A nanobody against an Oscillospiraceae DUF4406 protein

The binder covers a helical face of the DUF4406 domain-containing protein from Oscillospiraceae, along with a neighbouring loop and strand. This surface mixes aromatic and aliphatic side chains with charges of both signs. All structures and outcomes here are computed, and none is measured.

Target sequence: MKIYIAGKITGDPNYKSKFNAAHLSIVYQYDVPINPALLPAGLSKADYARICFAMIDTADKVMFLPDWQESPGARLEMEYCLYTGKDIEILPVIPEV

Starting nanobody: QVQLVESGGGLVQAGGSLRLSCAASGFTSRISFMAWYRQAPGKEREWVAAISAFNGNAKYADSVKGRFTISRDNAKNTVYLQMNSLKPEDTAVYYCYVDSDRDYWGQGTQVTVSA

This is the structural model for those sequences.
């Protein structure tokens, strides 16, 4: 199964760690991760949107990380997934201890 | 001023039904989608269902597929959650979510399912 990872990148100094954890969890289940955190820096927002929508279209399912609601980009991706009927999974928010 | 008003929660026996409503008002930006979340005591808040504001396509968490139905009244900006075949595990506070210019959350409505 091809799985796209959606979540907050801009404004999160730790985005690489959380995307890598999700990426490895997908590989561990013998699925294929599609990971936008691996895209090169320096592209425009429009270029990232074009690429990321193509990645979503390729994926069988989109996995939304718990912080997706804080990200305008991930909220746009959720709207797209719902509109197009793409399968989704939303990871639960973990309560602070 | 944006307001989300949930209603329809309550106490019901297992196997019963409830219908939740969330009336959304005061929005000056378009609504992109609406959703329901729930949180049981001592657990993480979890997504239940979502519906596109544009074409009404709906998606559900696996735990509620076939039992719950999300729907929307476009004229009133009201989202509903029809909950059938309720189980004690469905006991939680249910929160309305609206996606627009930012995330908006309701205050929650309690659903209690007794054995």
């Amino acid at each position: 199964m091809k799985i796209y990872i959606a979540g907050k990148i801009t404004g999160d100094p730790n985005y690489k760690s959380k995307f890598n954890a999700a990426h490895l969890s997908i590989v561990y289940q013998y699925d294929v991760p599609i990971n936008p955190a691996l895209l090169p820096a320096g592209l425009s927002k429009a270029d990232y949107a074009r690429i990321c929508f193509a990645m979503i279209d390729t994926a069988d399912k989109v996995m939304f990380l718990p912080d997706w609601q804080e990200s305008p980009g991930a909220r746009l991706e959720m709207e797209y997934c719902l509109y197009t009927g793409k399968d989704i999974e939303i990871l639960p928010v973990i309560p602070e201890v | 001023q944006v307001q989300l008003v949930e209603s329809g929660g309550g106490l019901v026996q297992a196997g019963g039904s409830l219908r939740l409503s969330c009336a959304a008002s005061g929005f000056t930006s378009r609504i992109s989608f609406m959703a329901w979340y729930r949180q049981a005591p001592g657990k993480e808040r979890e997504w239940v269902a979502a519906i596109s504001a544009f074409n009404g396509n709906a998606k559900y968490a696996d735990s509620v597929k076939g039992r719950f139905t999300i729907s929307r009244d476009n004229a009133k900006n009201t989202v509903y959650l029809q909950m059938n075949s309720l189980k004690p595990e469905d006991t939680a506070v249910y929160y309305c979510y609206v996606d627009s210019d930012r995330d908006y959350w309701g205050q929650g409505t309690q659903v209690t399912v007794s054995a």

Numbering runs sequentially along each chain, without an antibody scheme. At the start, the binder's CDR1 sits by target E79, CDR2 covers L82 and Y83, and CDR3 meets W68, Q69 and R75. This design is the first lead, and each variant is made from the current lead.

Variant 1. The change is S to V at position 52, in CDR2. Honestly, it looks like a step backward in the prediction. Binder S52 packs against target L82, whereas the valine variant has no reliable pose. Valine should suit a leucine neighbour, so its branched shape may be the difficulty.

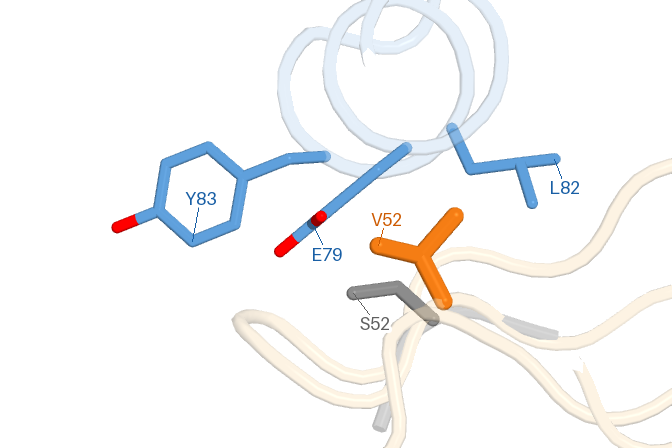
S to V at position 52, overlaid on the earlier pose, with the old side chain gray, the new one orange and target E79, L82 and Y83 blue. The close-ups each come from a single predicted structure, whose polar contacts are dashed; only those that persist from model to model count as bonds in the text.

Variant 2. With N to G at position 57, in CDR2, the interface is predicted to weaken. Binder N57 hydrogen-bonds to the backbone of target L82 and Y83, and the glycine variant cannot be placed with confidence. Losing the side chain altogether may leave this loop too flexible.

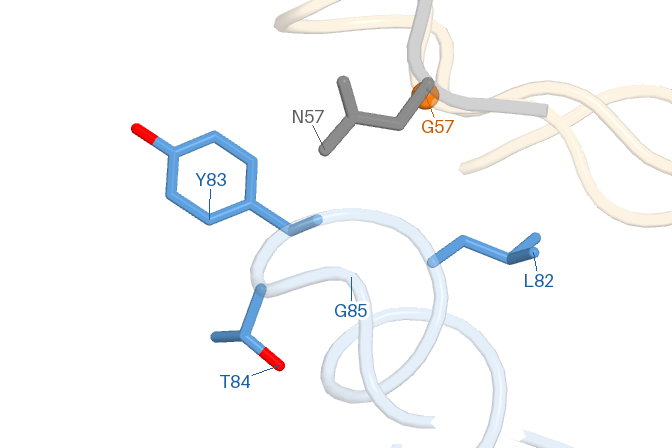
N to G at position 57, near target L82, Y83, T84 and G85.

Variant 3. F to N at position 54 comes with D to Y at position 99. Set against the current lead, this is a weaker predicted binder. The changes remove a CDR2 ring lying on target E79 and Y83 and a CDR3 salt bridge to R75. No dependable pose emerges, and either loss could be responsible.

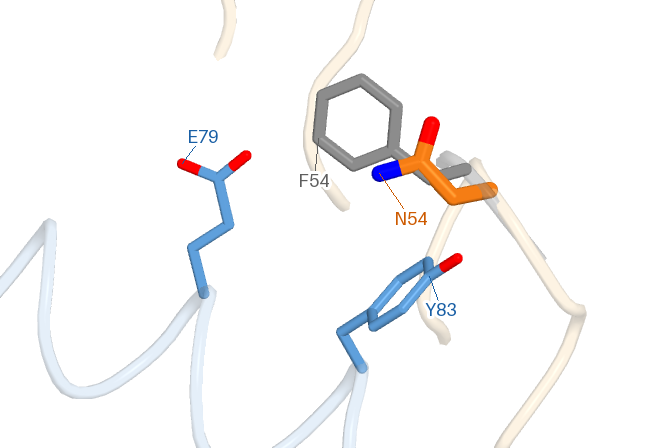
F to N at position 54, beside target E79 and Y83.

Variant 4. R to Y at position 30, paired with N to D at position 57, looks like a setback in the model. Tyrosine cannot reproduce the salt bridge from CDR1 to target E79, and aspartate cannot donate hydrogen bonds to backbone carbonyls as asparagine can. The pose is uncertain, and the two effects are inseparable.

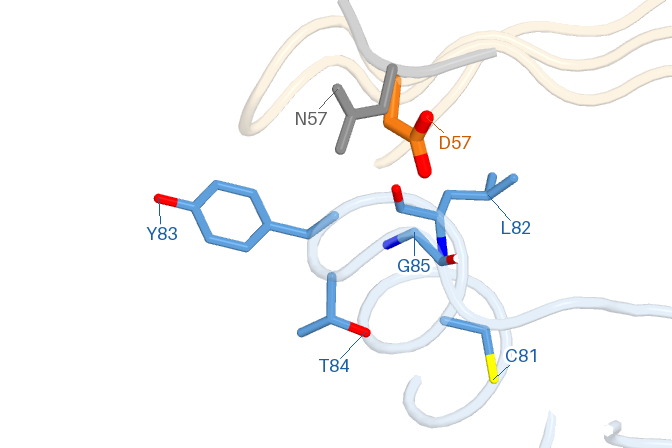
N to D at position 57, overlaid on the earlier pose near target L82, Y83 and T84.

Variant 5. Under A to Y at position 50 and Y to R at position 97, the computed interface becomes weaker. Binder A50 rests on target L82, and Y97 on W68 and Q69. The variant finds no convincing placement. Crowding at L82 or the loss of aromatic packing could each explain this.

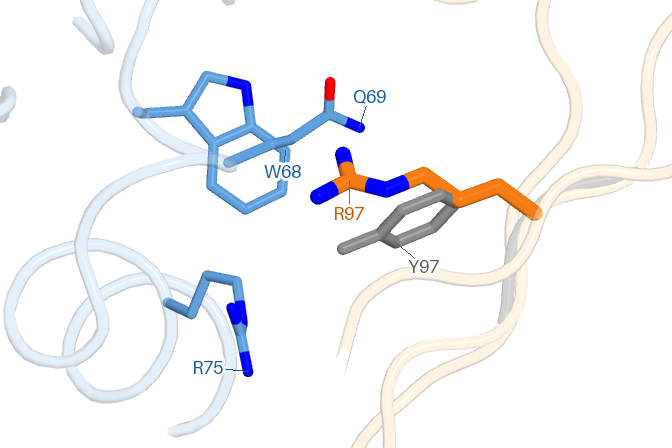
Y to R at position 97, overlaid on the earlier pose near target W68, Q69 and R75.

Variant 6. D to S at position 103, in CDR3, gives a much stronger predicted binder than the current lead. Both residues only graze target Q69 and R75, so the contacts do not explain the gain. A smaller, neutral side chain may be easier to accommodate. This variant becomes the lead.

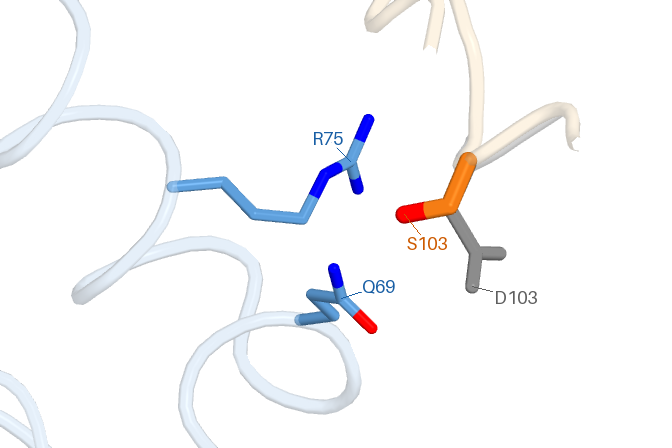
D to S at position 103, near target Q69 and R75.

Variant 7. F to I at position 54, in CDR2, looks like an improvement in the prediction. Both side chains pack against target Y83, so an aromatic ring appears unnecessary. Isoleucine may fit more neatly, though no new contact shows why. I54 is carried forward with S103.

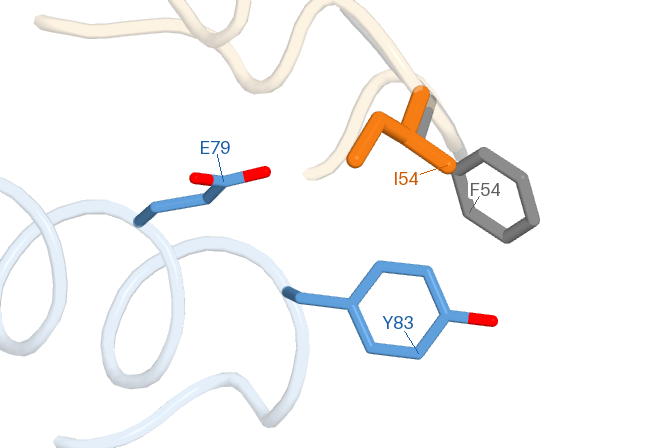
F to I at position 54, beside target E79 and Y83.

Variant 8. With S to R at position 32 and N to L at position 57, the modelled interface grows stronger. In CDR1, R32 keeps the serine's packing on target E79 and adds a salt bridge to it. It also hydrogen-bonds to the backbone of R75, despite the like charge nearby. Binder L57 gives up the asparagine's hydrogen bonds and only brushes target L82 through G85. This comparison cannot divide the credit, and both changes join the lead.

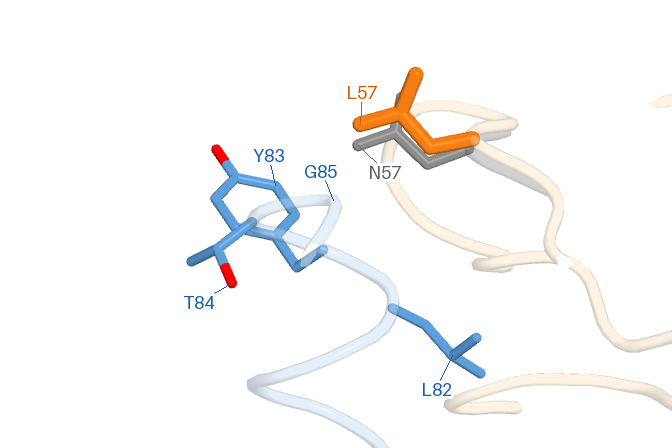
N to L at position 57, near target L82, Y83, T84 and G85.

Variant 9. R to E at position 32 gives a far weaker predicted binder than the current lead. The arginine's salt bridge and backbone hydrogen bond give way to an unresolved pose. A negative charge facing target E79 is probably repelled.

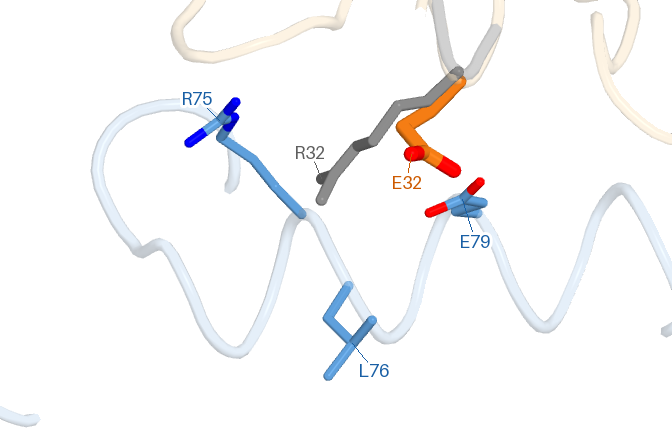
R to E at position 32, overlaid on the earlier pose near target R75, L76 and E79.

Variant 10. R to S at position 32, together with F to L at position 33, looks like a large step backward in the model. Binder S32 loses the links to target R75 and E79 and scarcely reaches L82. L33 keeps W68, M78 and L82 but misses E79. Packing shifts elsewhere too, with binder W47 leaving target I88 and I54 reaching L82. Either change could drive the decline.

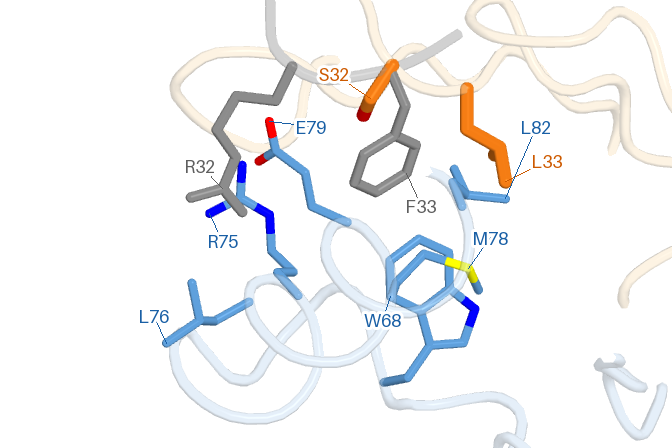
R to S at position 32 and F to L at position 33, near target W68, R75, M78, E79 and L82.

Variant 11. Under S to N at position 52, the predicted interface becomes much weaker. The serine's packing on target L82 is replaced by no trustworthy pose. Both valine and asparagine fare worse here, which suggests that space is limited whatever the polarity.

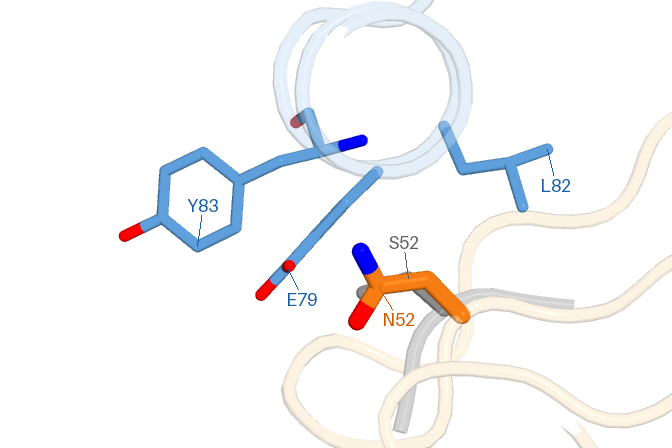
S to N at position 52, near target E79, L82 and Y83.

Variant 12. Y to P at position 97 with S to R at position 100 is, against the current lead, a far weaker computed binder. Binder Y97 packs on target W68 and Q69, while the backbone of S100 hydrogen-bonds to R75. The variant's placement is uncertain. Proline may distort CDR3, or the added arginine may repel R75.

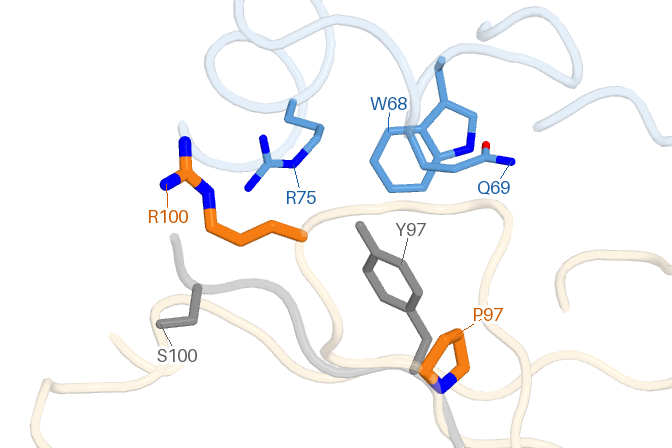
Y to P at position 97 and S to R at position 100, overlaid on the earlier pose near target W68, Q69 and R75.

Variant 13. R to S at position 32, this time alone, looks like a major setback in the prediction. Serine still packs on target E79 but makes neither the salt bridge nor the hydrogen bond to the R75 backbone. This isolates the arginine's value in the lead, which probably comes from its reach and charge.

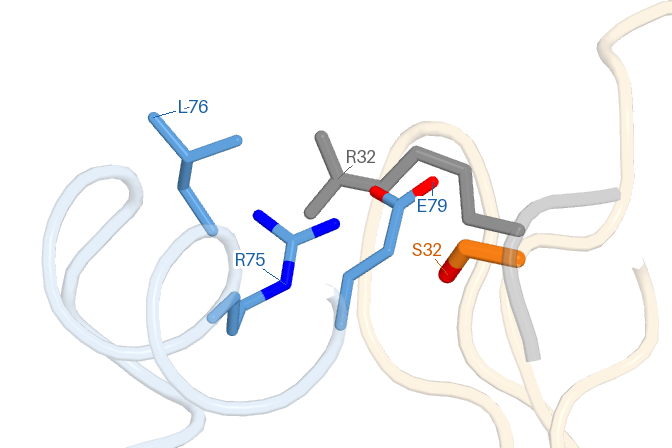
R to S at position 32, near target R75, L76 and E79.

Variant 14. With R to S at position 102, in CDR3, the modelled interface is neither stronger nor weaker. The arginine hardly meets target R75, whereas S102 hydrogen-bonds to it through its own backbone, and binder S103 gains packing on Q69. These additions bring no clear benefit, so the lead keeps R102.

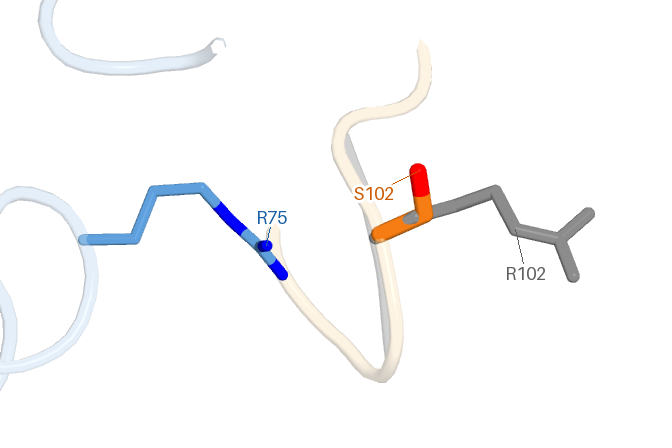
R to S at position 102, beside target R75.

Variant 15. R to N at position 32 with D to E at position 101 makes a much weaker predicted binder than the current lead. Asparagine cannot form a salt bridge with target E79, and without a reliable pose the fate of the backbone bond from position 101 to R75 is unknown. Losing R32 could suffice, judging from variant 13.

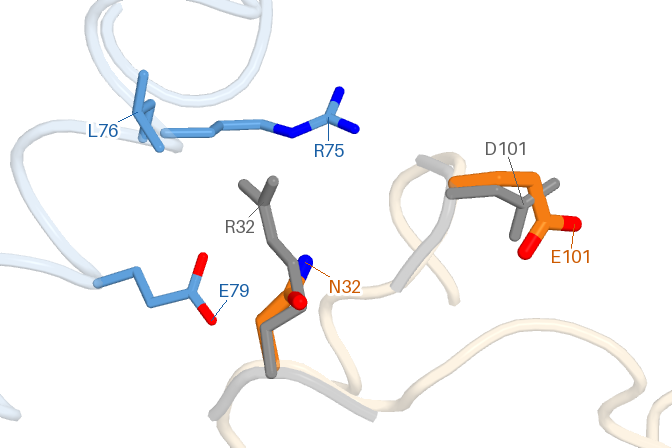
R to N at position 32 and D to E at position 101, near target R75, L76 and E79.

Variant 16. L to N at position 57 and S to D at position 103, both reversions, look like a large step backward in the model. Binder N57 regains its hydrogen bonds to target L82 and Y83, while D103 loses the bond that S103 now makes to the Q69 backbone. Framework Y37 also switches its hydrogen bond from target W68 to Q69. Variant 6 makes D103 a suspect, but neither change is isolated here.

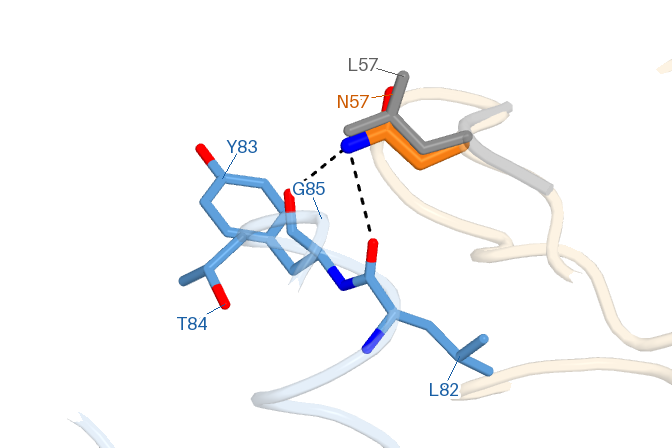
L to N at position 57, near target L82, Y83, T84 and G85.

Variant 17. Under D to I at position 101, in CDR3, the computed interface becomes far weaker. The binder's backbone hydrogen bond to target R75 survives, so the contacts leave this unexplained. Aspartate may help by shaping the loop or by keeping negative charge near R75.

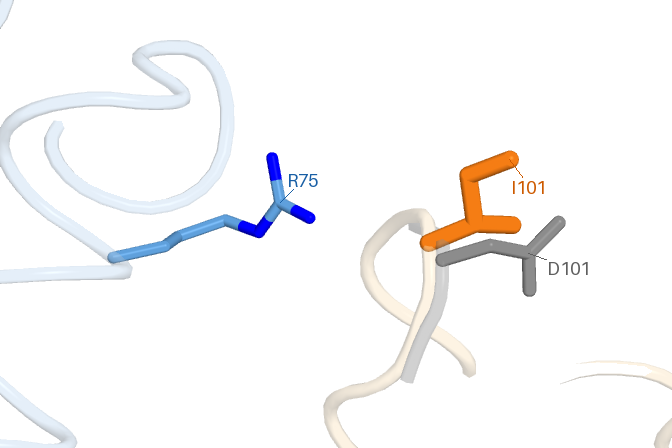
D to I at position 101, beside target R75.

Variant 18. F to M at position 33, in CDR1, is a much weaker predicted binder than the current lead. Phenylalanine spans target W68, M78, E79 and L82, while methionine keeps only M78 and L82. Binder Y37 also loses its hydrogen bond to W68. A flexible chain apparently cannot cover this patch as a broad ring does.

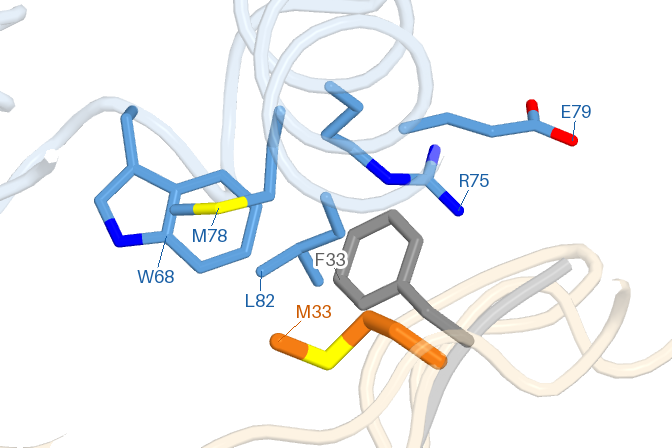
F to M at position 33, near target W68, M78, E79 and L82.

The best design overall is variant 8, which has a confident modelled interface and is predicted to be far better than the start. It carries S to R at position 32, F to I at position 54, N to L at position 57 and D to S at position 103.

Final nanobody: QVQLVESGGGLVQAGGSLRLSCAASGFTSRIRFMAWYRQAPGKEREWVAAISAINGLAKYADSVKGRFTISRDNAKNTVYLQMNSLKPEDTAVYYCYVDSDRSYWGQGTQVTVSA

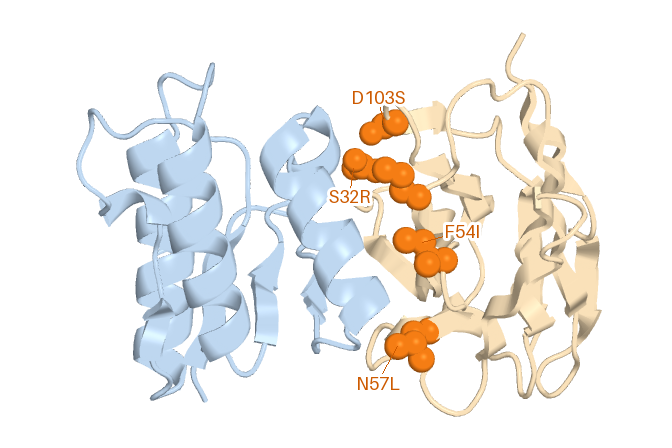
The final complex, with the target pale blue, the binder pale orange and side chains that differ from the start as orange spheres.

The predictions favor a binder that answers the target's paired charges, with R32 and R30 facing E79 and with D99 and D101 near R75. They favor the ring of F33 across target W68, M78 and L82, a small serine at binder position 52, isoleucine at 54 against Y83, and serine over aspartate at 103. Binder Y97 on target W68 and Q69, W47 on I88 and I90, and K59 at D87 also carry the interface, though none is tested alone. Position 102 tolerates serine, and the final design does without side-chain hydrogen bonds at 57.

The predictions argue against a short or acidic residue at binder position 32, replacing the ring at 33, added bulk at 52, glycine at 57 and isoleucine at 101.